Interviewer: A histidine sits on one of the target's helices, with alanines on the next turn and arginines nearby, offering both a hydrogen-bonding partner and a ring to lean on. The target is a Rhodobacterales integrase, possibly just one domain, and the binder is a 64-residue minibinder.

The target sequence is: MGHTATKRLTQHLIAAMRAHRSTGARPVITEAGRVLWRAFIALSRTRSYSSFGPNPISYQEIEAWCRLTRTPLAPHHIEILCALDQEWLRGGADGTPAPRSDLTAAAFDAAIG

The starting binder is: PSEEDIEEFLDILRDLGIDKYEEIAEWLRKNPGASLEEFMEFLKDRNASGRAYMRELWKNIFEN

Folding the sequences together gives this model.
């Protein structure tokens, strides 16, 4: 996947994340982004915390998730996960709930509709 | 919004498989200098979740 496609997927997922935060509604995720969103949700639910708030998701945690779920991620997918995590931490108040699961494309069409 | 940014915005909508893609694409082509506020007015009758996504995608693509 080239830089343009990686940028496009990142922009989509960040927009979905921000919309989810503002409305509480489940985000709509493209088929290409779905595995990344599910990975982010799973990793975010087991996120460690310090006295200063939530810690960034580590490469070790990502590797463990990939191994345990049998879900290989390419290097550019890992970059996108880190960007999502950075945006989540930047935009959240301390104690922000974990992100919710996505809607299907059909449900998104109804929402836009 | 630049022509390149509009294409990126529309490519993402196409990847989502939105039934309203052609309607949105036509509006953007007819309103090349539109503001976010005008775009949100165009979408005013849509579901709040869909409108929120479109607002954030607009900001990501056109205001960055």
């Amino acid at each position: 996947m080239g830089h343009t496609a990686t940028k496009r997927l990142t922009q989509h997922l960040i927009a979905a994340m921000r919309a989810h935060r503002s409305t509480g509604a489940r985000p709509v995720i493209t088929e290409a982004g779905r595995v990344l969103w599910r990975a982010f949700i799973a990793l975010s639910r087991t996120r460690s915390y310090s006295s200063f708030g939530p810690n960034p998701i580590s490469y070790q945690e990502i590797e463990a998730w990939c191994r345990l779920t049998r879900t290989p991620l390419a290097p550019h997918h890992i970059e996108i996960l880190c960007a999502l995590d950075q945006e989540w931490l930047r935009g959240g108040a301390d104690g922000t709930p974990a992100p919710r699961s996505d809607l299907t494309a059909a449900a998104f069409d109804a929402a836009i509709g | 919004p630049s022509e390149e940014d509009i294409e990126e915005f529309l490519d993402i909508l196409r990847d989502l498989g939105i039934d309203k893609y052609e309607e949105i694409a036509e509006w953007l082509r007819k309103n090349p200098g539109a503001s976010l506020e005008e775009f949100m007015e165009f979408l005013k009758d849509r579901n709040a979740s869909g409108r929120a996504y479109m607002r954030e995608l607009w900001k990501n693509i056109f205001e960055n």

Designer: That histidine is the target's H12. All the structures and binding outcomes here are predictions from modelled interfaces, not measurements. Each candidate makes one change to the template, the best binder so far.

Interviewer: Would I regret ordering I18M?

Designer: Probably; predicted binding gets worse. The binder's I18 lies in a loop against the target's F108. Methionine leaves no reliable docking position, so I can only infer that the stiffer, branched side chain fits better.

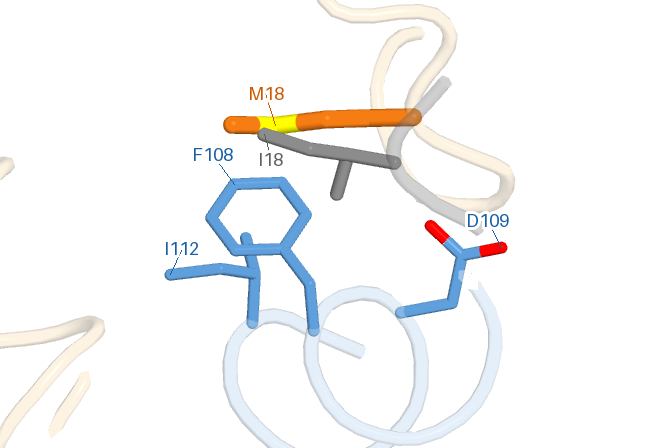
I18M near target F108, D109 and I112, with the old side chain gray, the new one orange and target residues blue. In every panel, a dashed line is a polar contact in that particular model; the text goes by what most predictions agree on, which may be fewer bonds.

Interviewer: Would R46H compromise the binder's hold?

Designer: Yes, the predicted hold weakens. R46, in the binder's third helix, rests against the target's I112 and hydrogen-bonds to its backbone. The histidine candidate has no dependable placement, perhaps because it lacks arginine's reach.

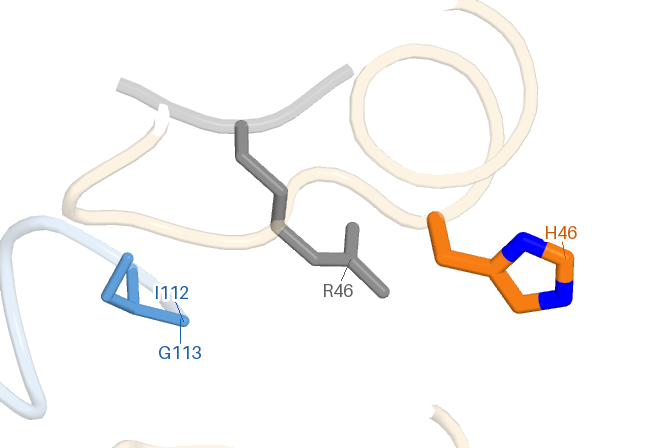
R46H, laid onto the earlier design's pose, near target I112 and G113.

Interviewer: True or false: N64D changes binding very little.

Designer: False; modelled binding deteriorates. The binder's last residue only grazes the target's Q11, and with aspartate the docking becomes uncertain. So faint a contact doesn't explain the loss.

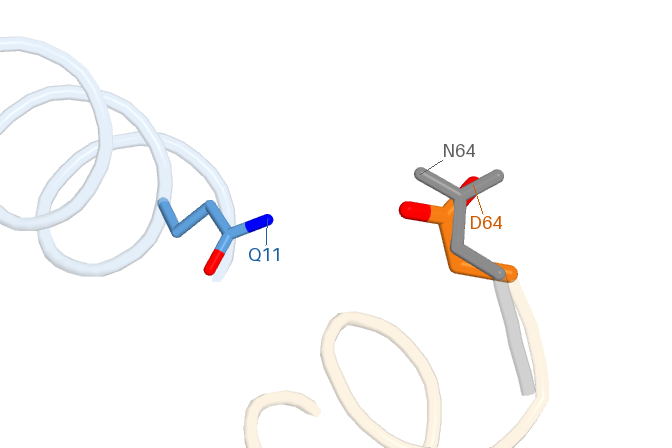
N64D near target Q11.

Interviewer: Is E56Q an order I'd regret?

Designer: Probably; binding is predicted to fall. E56, in the binder's fourth helix, lies across the target's A15, R18 and A19. Glutamine gives no trustworthy arrangement despite its similar size, suggesting that negative charge near R18 helps.

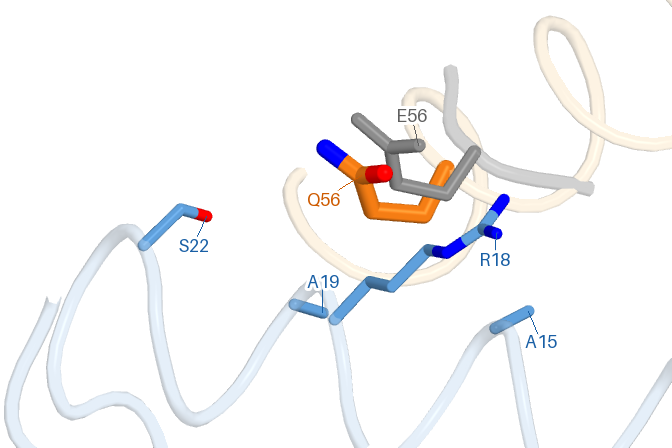
E56Q near target A15, R18, A19 and S22.

Interviewer: Is D15T likely to loosen the grip?

Designer: Yes, the predicted grip is far weaker. D15, in the binder's first helix, forms a salt bridge with the target's R8. Threonine has no charge to offer, which may be why this candidate finds no convincing position.

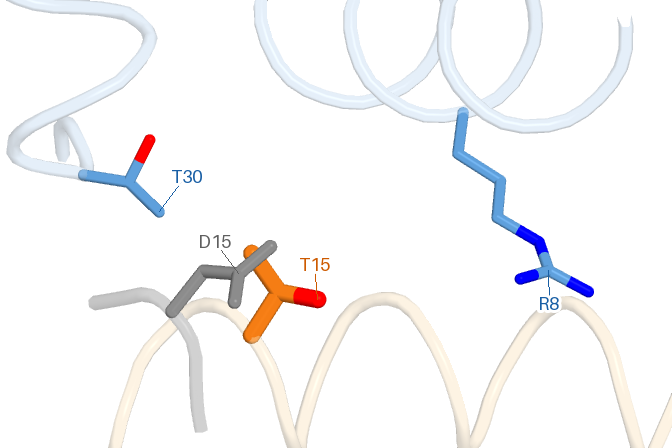
D15T near target R8 and T30.

Interviewer: True or false: G17E makes little difference.

Designer: False; expected binding declines. This binder loop glycine just brushes the target's D109, and the glutamate version can't be placed reliably. Charge repulsion or lost backbone freedom could be responsible, but the contacts don't settle it.

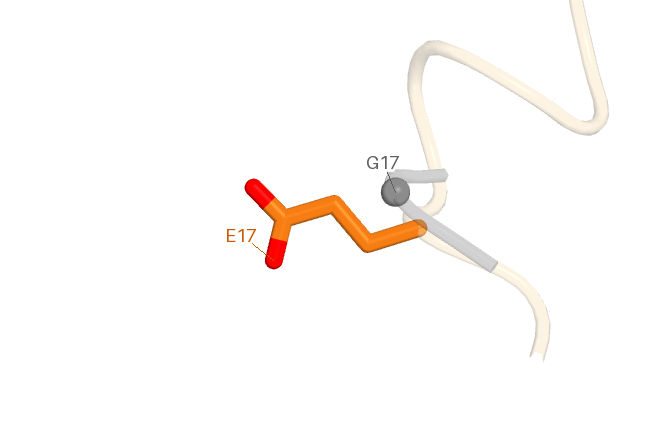
G17E, with no target residue close enough to be drawn.

Interviewer: Would I be sorry to order I12Q?

Designer: Probably; predicted binding is much worse. I12, in the binder's first helix, nestles against the target's R8 and H12. With glutamine, no clear binding arrangement emerges. Those polar target residues also have carbon surfaces, which isoleucine presumably covers better.

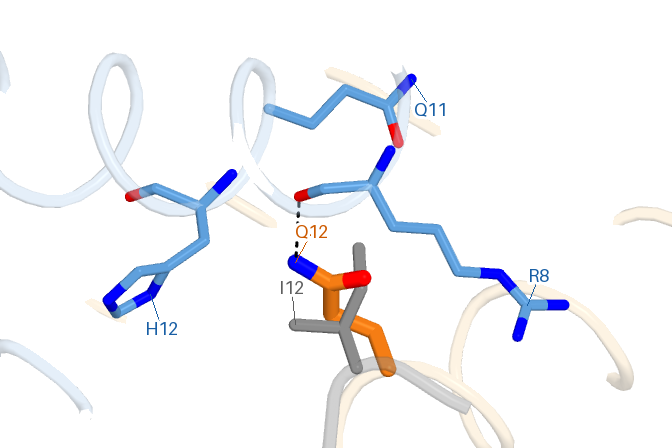
I12Q near target R8, Q11 and H12.

Interviewer: Would L16V compromise the hold?

Designer: Unlikely; the modelled hold tightens, and this becomes the template. L16, in the binder's first helix, touches the target's T30 and F108, whereas valine touches H12 and T30. The binder's S49 gains a hydrogen bond to the target's R26 backbone, and its Y53 reaches target V28, while its K20 leaves target G113. The smaller side chain may let the binder settle toward the V28 loop.

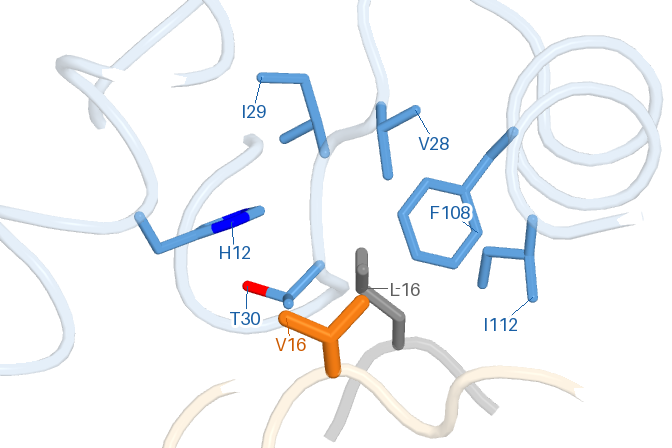
L16V near target H12, V28, I29, T30, F108 and I112.

Interviewer: True or false: N60V leaves binding much as it is.

Designer: False; predicted binding improves greatly, so the template now takes V60 too. In the binder's fourth helix, N60 hydrogen-bonds to the target's R18 and to Q11, including its backbone. Valine simply rests against Q11, while the binder's E8 gains a hydrogen bond to that glutamine and its D11 a salt bridge with target R8. Polar groups give up water to bind, so asparagine's bonds may be worth less than a snug nonpolar fit.

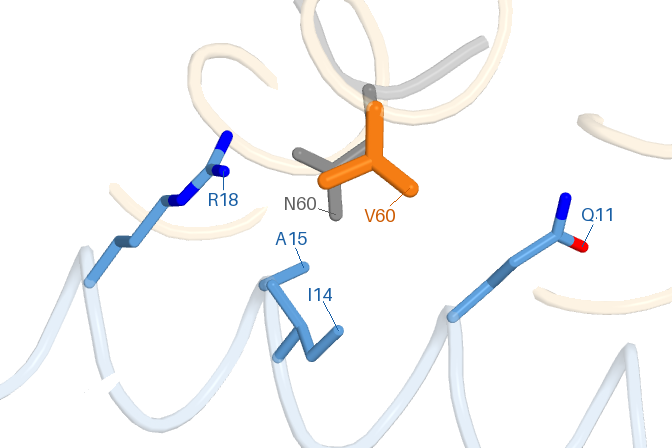
N60V near target Q11, I14, A15 and R18.

Interviewer: Would ordering G50H be a mistake?

Designer: No, it improves predicted binding and joins the template. This binder loop glycine makes no lasting contact. Histidine lies against the target's V28, which the binder's V16 now touches as well. Covering that hydrophobic side chain plausibly accounts for the gain.

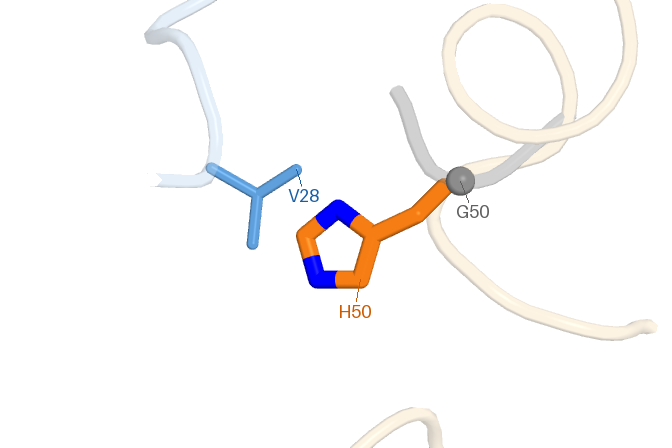
G50H near target V28.

Interviewer: Does Y53Q put the hold at risk?

Designer: Yes, the computed hold weakens sharply. Y53, in the binder's fourth helix, hydrogen-bonds to the target's H12 and spreads over H12, A15, A16 and V28. Glutamine manages only a hydrogen bond to the V28 backbone, though the binder's D11 picks up packing against target R8. Neither seems to replace the broad aromatic ring.

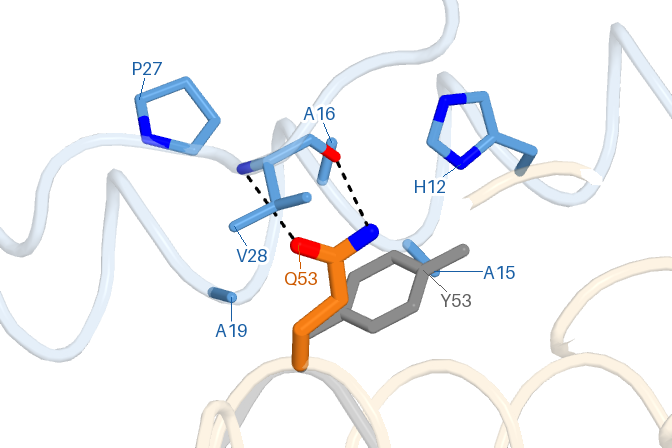
Y53Q near target H12, A15, A16, A19, P27 and V28.

Interviewer: True or false: I61K hardly affects binding.

Designer: True, as predicted, so the template stays. I61, in the binder's fourth helix, now only skims the target's Q11. Lysine lies against Q11 and hydrogen-bonds to it, but approaches the target's positive K7, and the binder's E8 loses its own bond to Q11. The gains and costs may cancel.

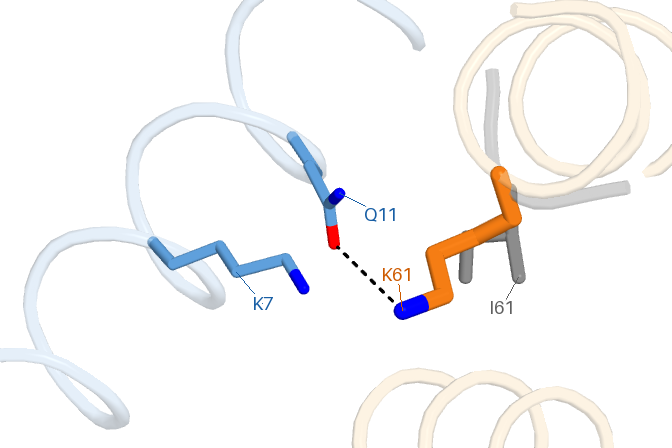
I61K near target K7 and Q11.

Interviewer: Would I regret ordering E56D?

Designer: Probably; predicted binding drops steeply. Glutamate's contact with the target's A15, R18 and A19 gives way to an uncertain docking. Aspartate keeps the charge but is shorter, while glutamine keeps the length without the charge, so I infer that this position needs both.

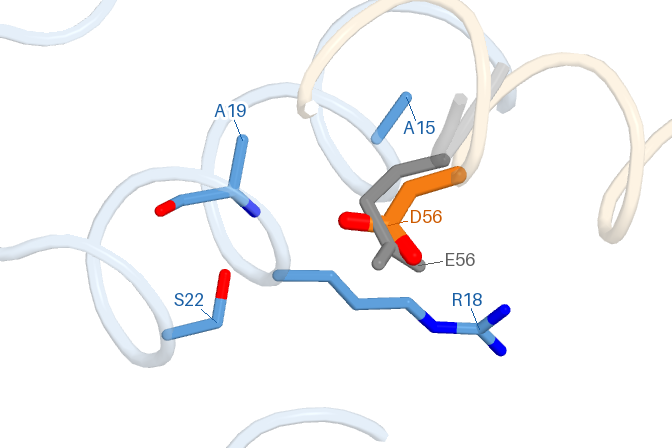
E56D near target A15, R18, A19 and S22.

Interviewer: Would E8Q weaken the grip?

Designer: Unlikely; the predicted grip is about the same, and the template keeps E8. From the binder's first helix, it forms a salt bridge with the target's K7 and a hydrogen bond with Q11. Glutamine retains only the hydrogen bond, suggesting that the bridge adds little.

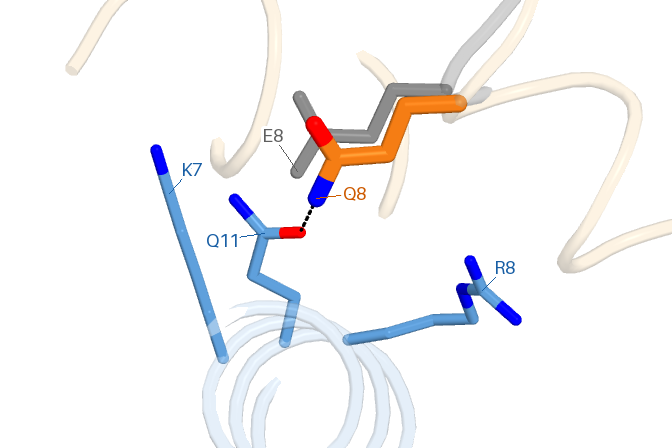
E8Q near target K7, R8 and Q11.

Interviewer: True or false: A52I has little effect.

Designer: True; modelled binding is about level, so it isn't adopted. A52, in the binder's fourth helix, is scarcely in reach of the target's A19 and T23. Isoleucine packs against both, and the binder's I12 gains contact with target H12. Why the added contact brings no benefit is unclear.

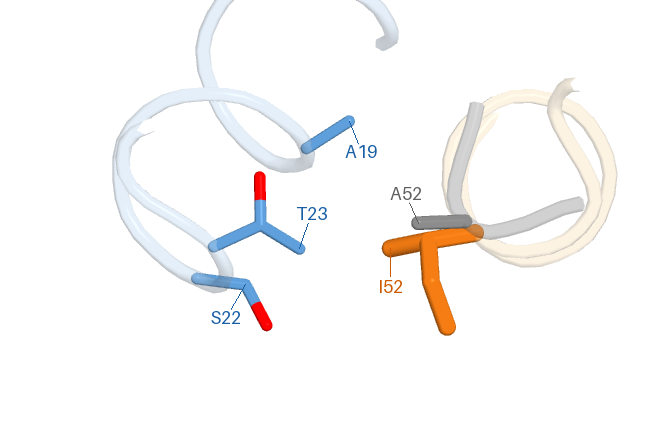
A52I near target A19, S22 and T23.

Interviewer: Is E8D something I'd regret ordering?

Designer: Not really; expected binding is about unchanged, and the template stands. The shorter aspartate loses the links to the target's K7 and Q11, while the binder's I61 settles against Q11. Together with E8Q, this suggests that position 8's bonds are dispensable.

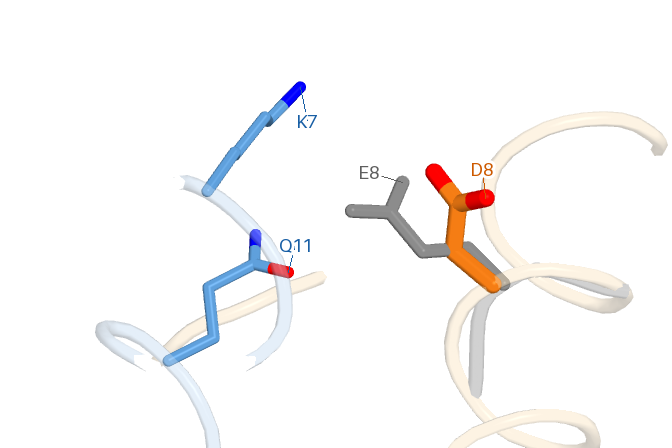
E8D near target K7 and Q11.

Interviewer: Would L57E compromise the hold?

Designer: Yes, severely, in the prediction. L57, in the binder's fourth helix, sits on the target's A15, and glutamate leaves the binder without a credible position. Alanine's methyl group can't compensate a charge, so burying one there is probably costly.

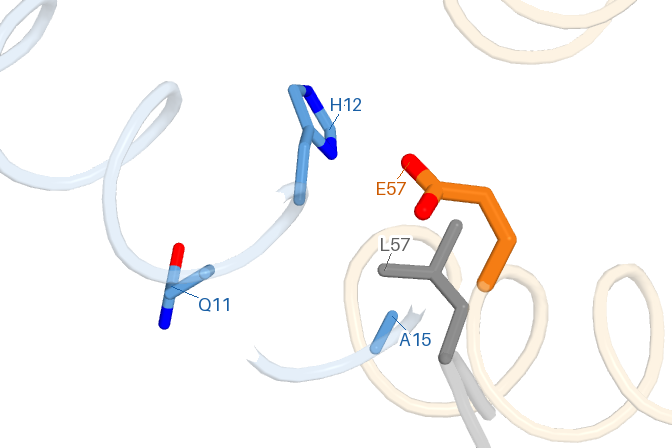
L57E near target Q11, H12 and A15.

Interviewer: True or false: V16E changes binding very little.

Designer: False; predicted binding deteriorates greatly. The binder's V16 rests on the target's V28 and T30. Glutamate touches H12 and T30, even hydrogen-bonding to T30, but gives up V28. The binder's D11 and I12 gain packing on target R8 and Q11, respectively, apparently without making up for it. Since valine also outdoes leucine, this spot seems to favor something compact and nonpolar.

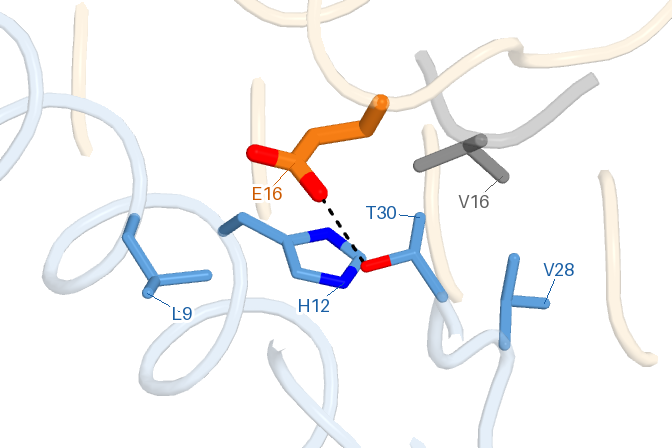
V16E near target L9, H12, V28 and T30.

Interviewer: Which design comes out best overall?

Designer: The template carrying L16V, N60V and G50H. It is predicted to bind far better than the start, with a confidently modelled interface.

Its sequence is: PSEEDIEEFLDILRDVGIDKYEEIAEWLRKNPGASLEEFMEFLKDRNASHRAYMRELWKVIFEN

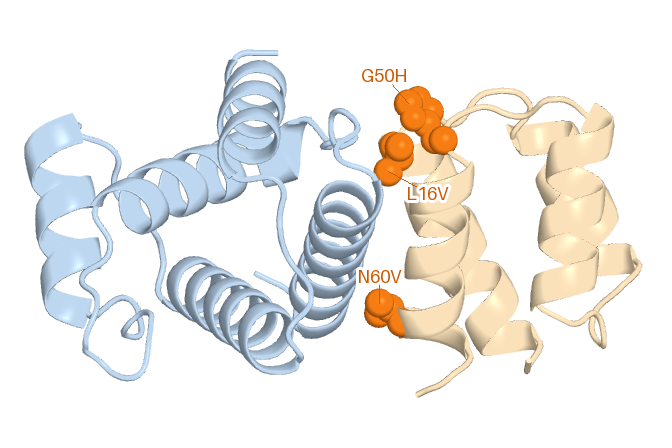
The whole final complex, with the target pale blue, the binder pale orange and side chains that differ from the start as orange spheres.

Interviewer: What does this target want from a binder?

Designer: The predictions favor close coverage of its helix from R8 to A19 and the loop holding V28 and T30. That means the binder's aromatic Y53 over target H12 and the neighboring alanines, with hydrophobic I12 on target R8 and L57 on target A15. Compact valines suit binder positions 16 and 60, and histidine at 50 adds cover for target V28. Charge is favored in particular places: the binder's D15 pairs with target R8, as does D11, and its full-length E56 lies beside target R18. Binder positions 8, 52 and 61 tolerate the changes tried.

The predictions argue against glutamine at binder positions 12 and 53, glutamate at 16 and 57, removing the charge at 15 or 56, and shortening E56. They also disfavor the changes tried at G17, I18, R46 and N64 in the starting binder. At this site, a new hydrogen bond appears to be a poor trade for well-fitted nonpolar packing.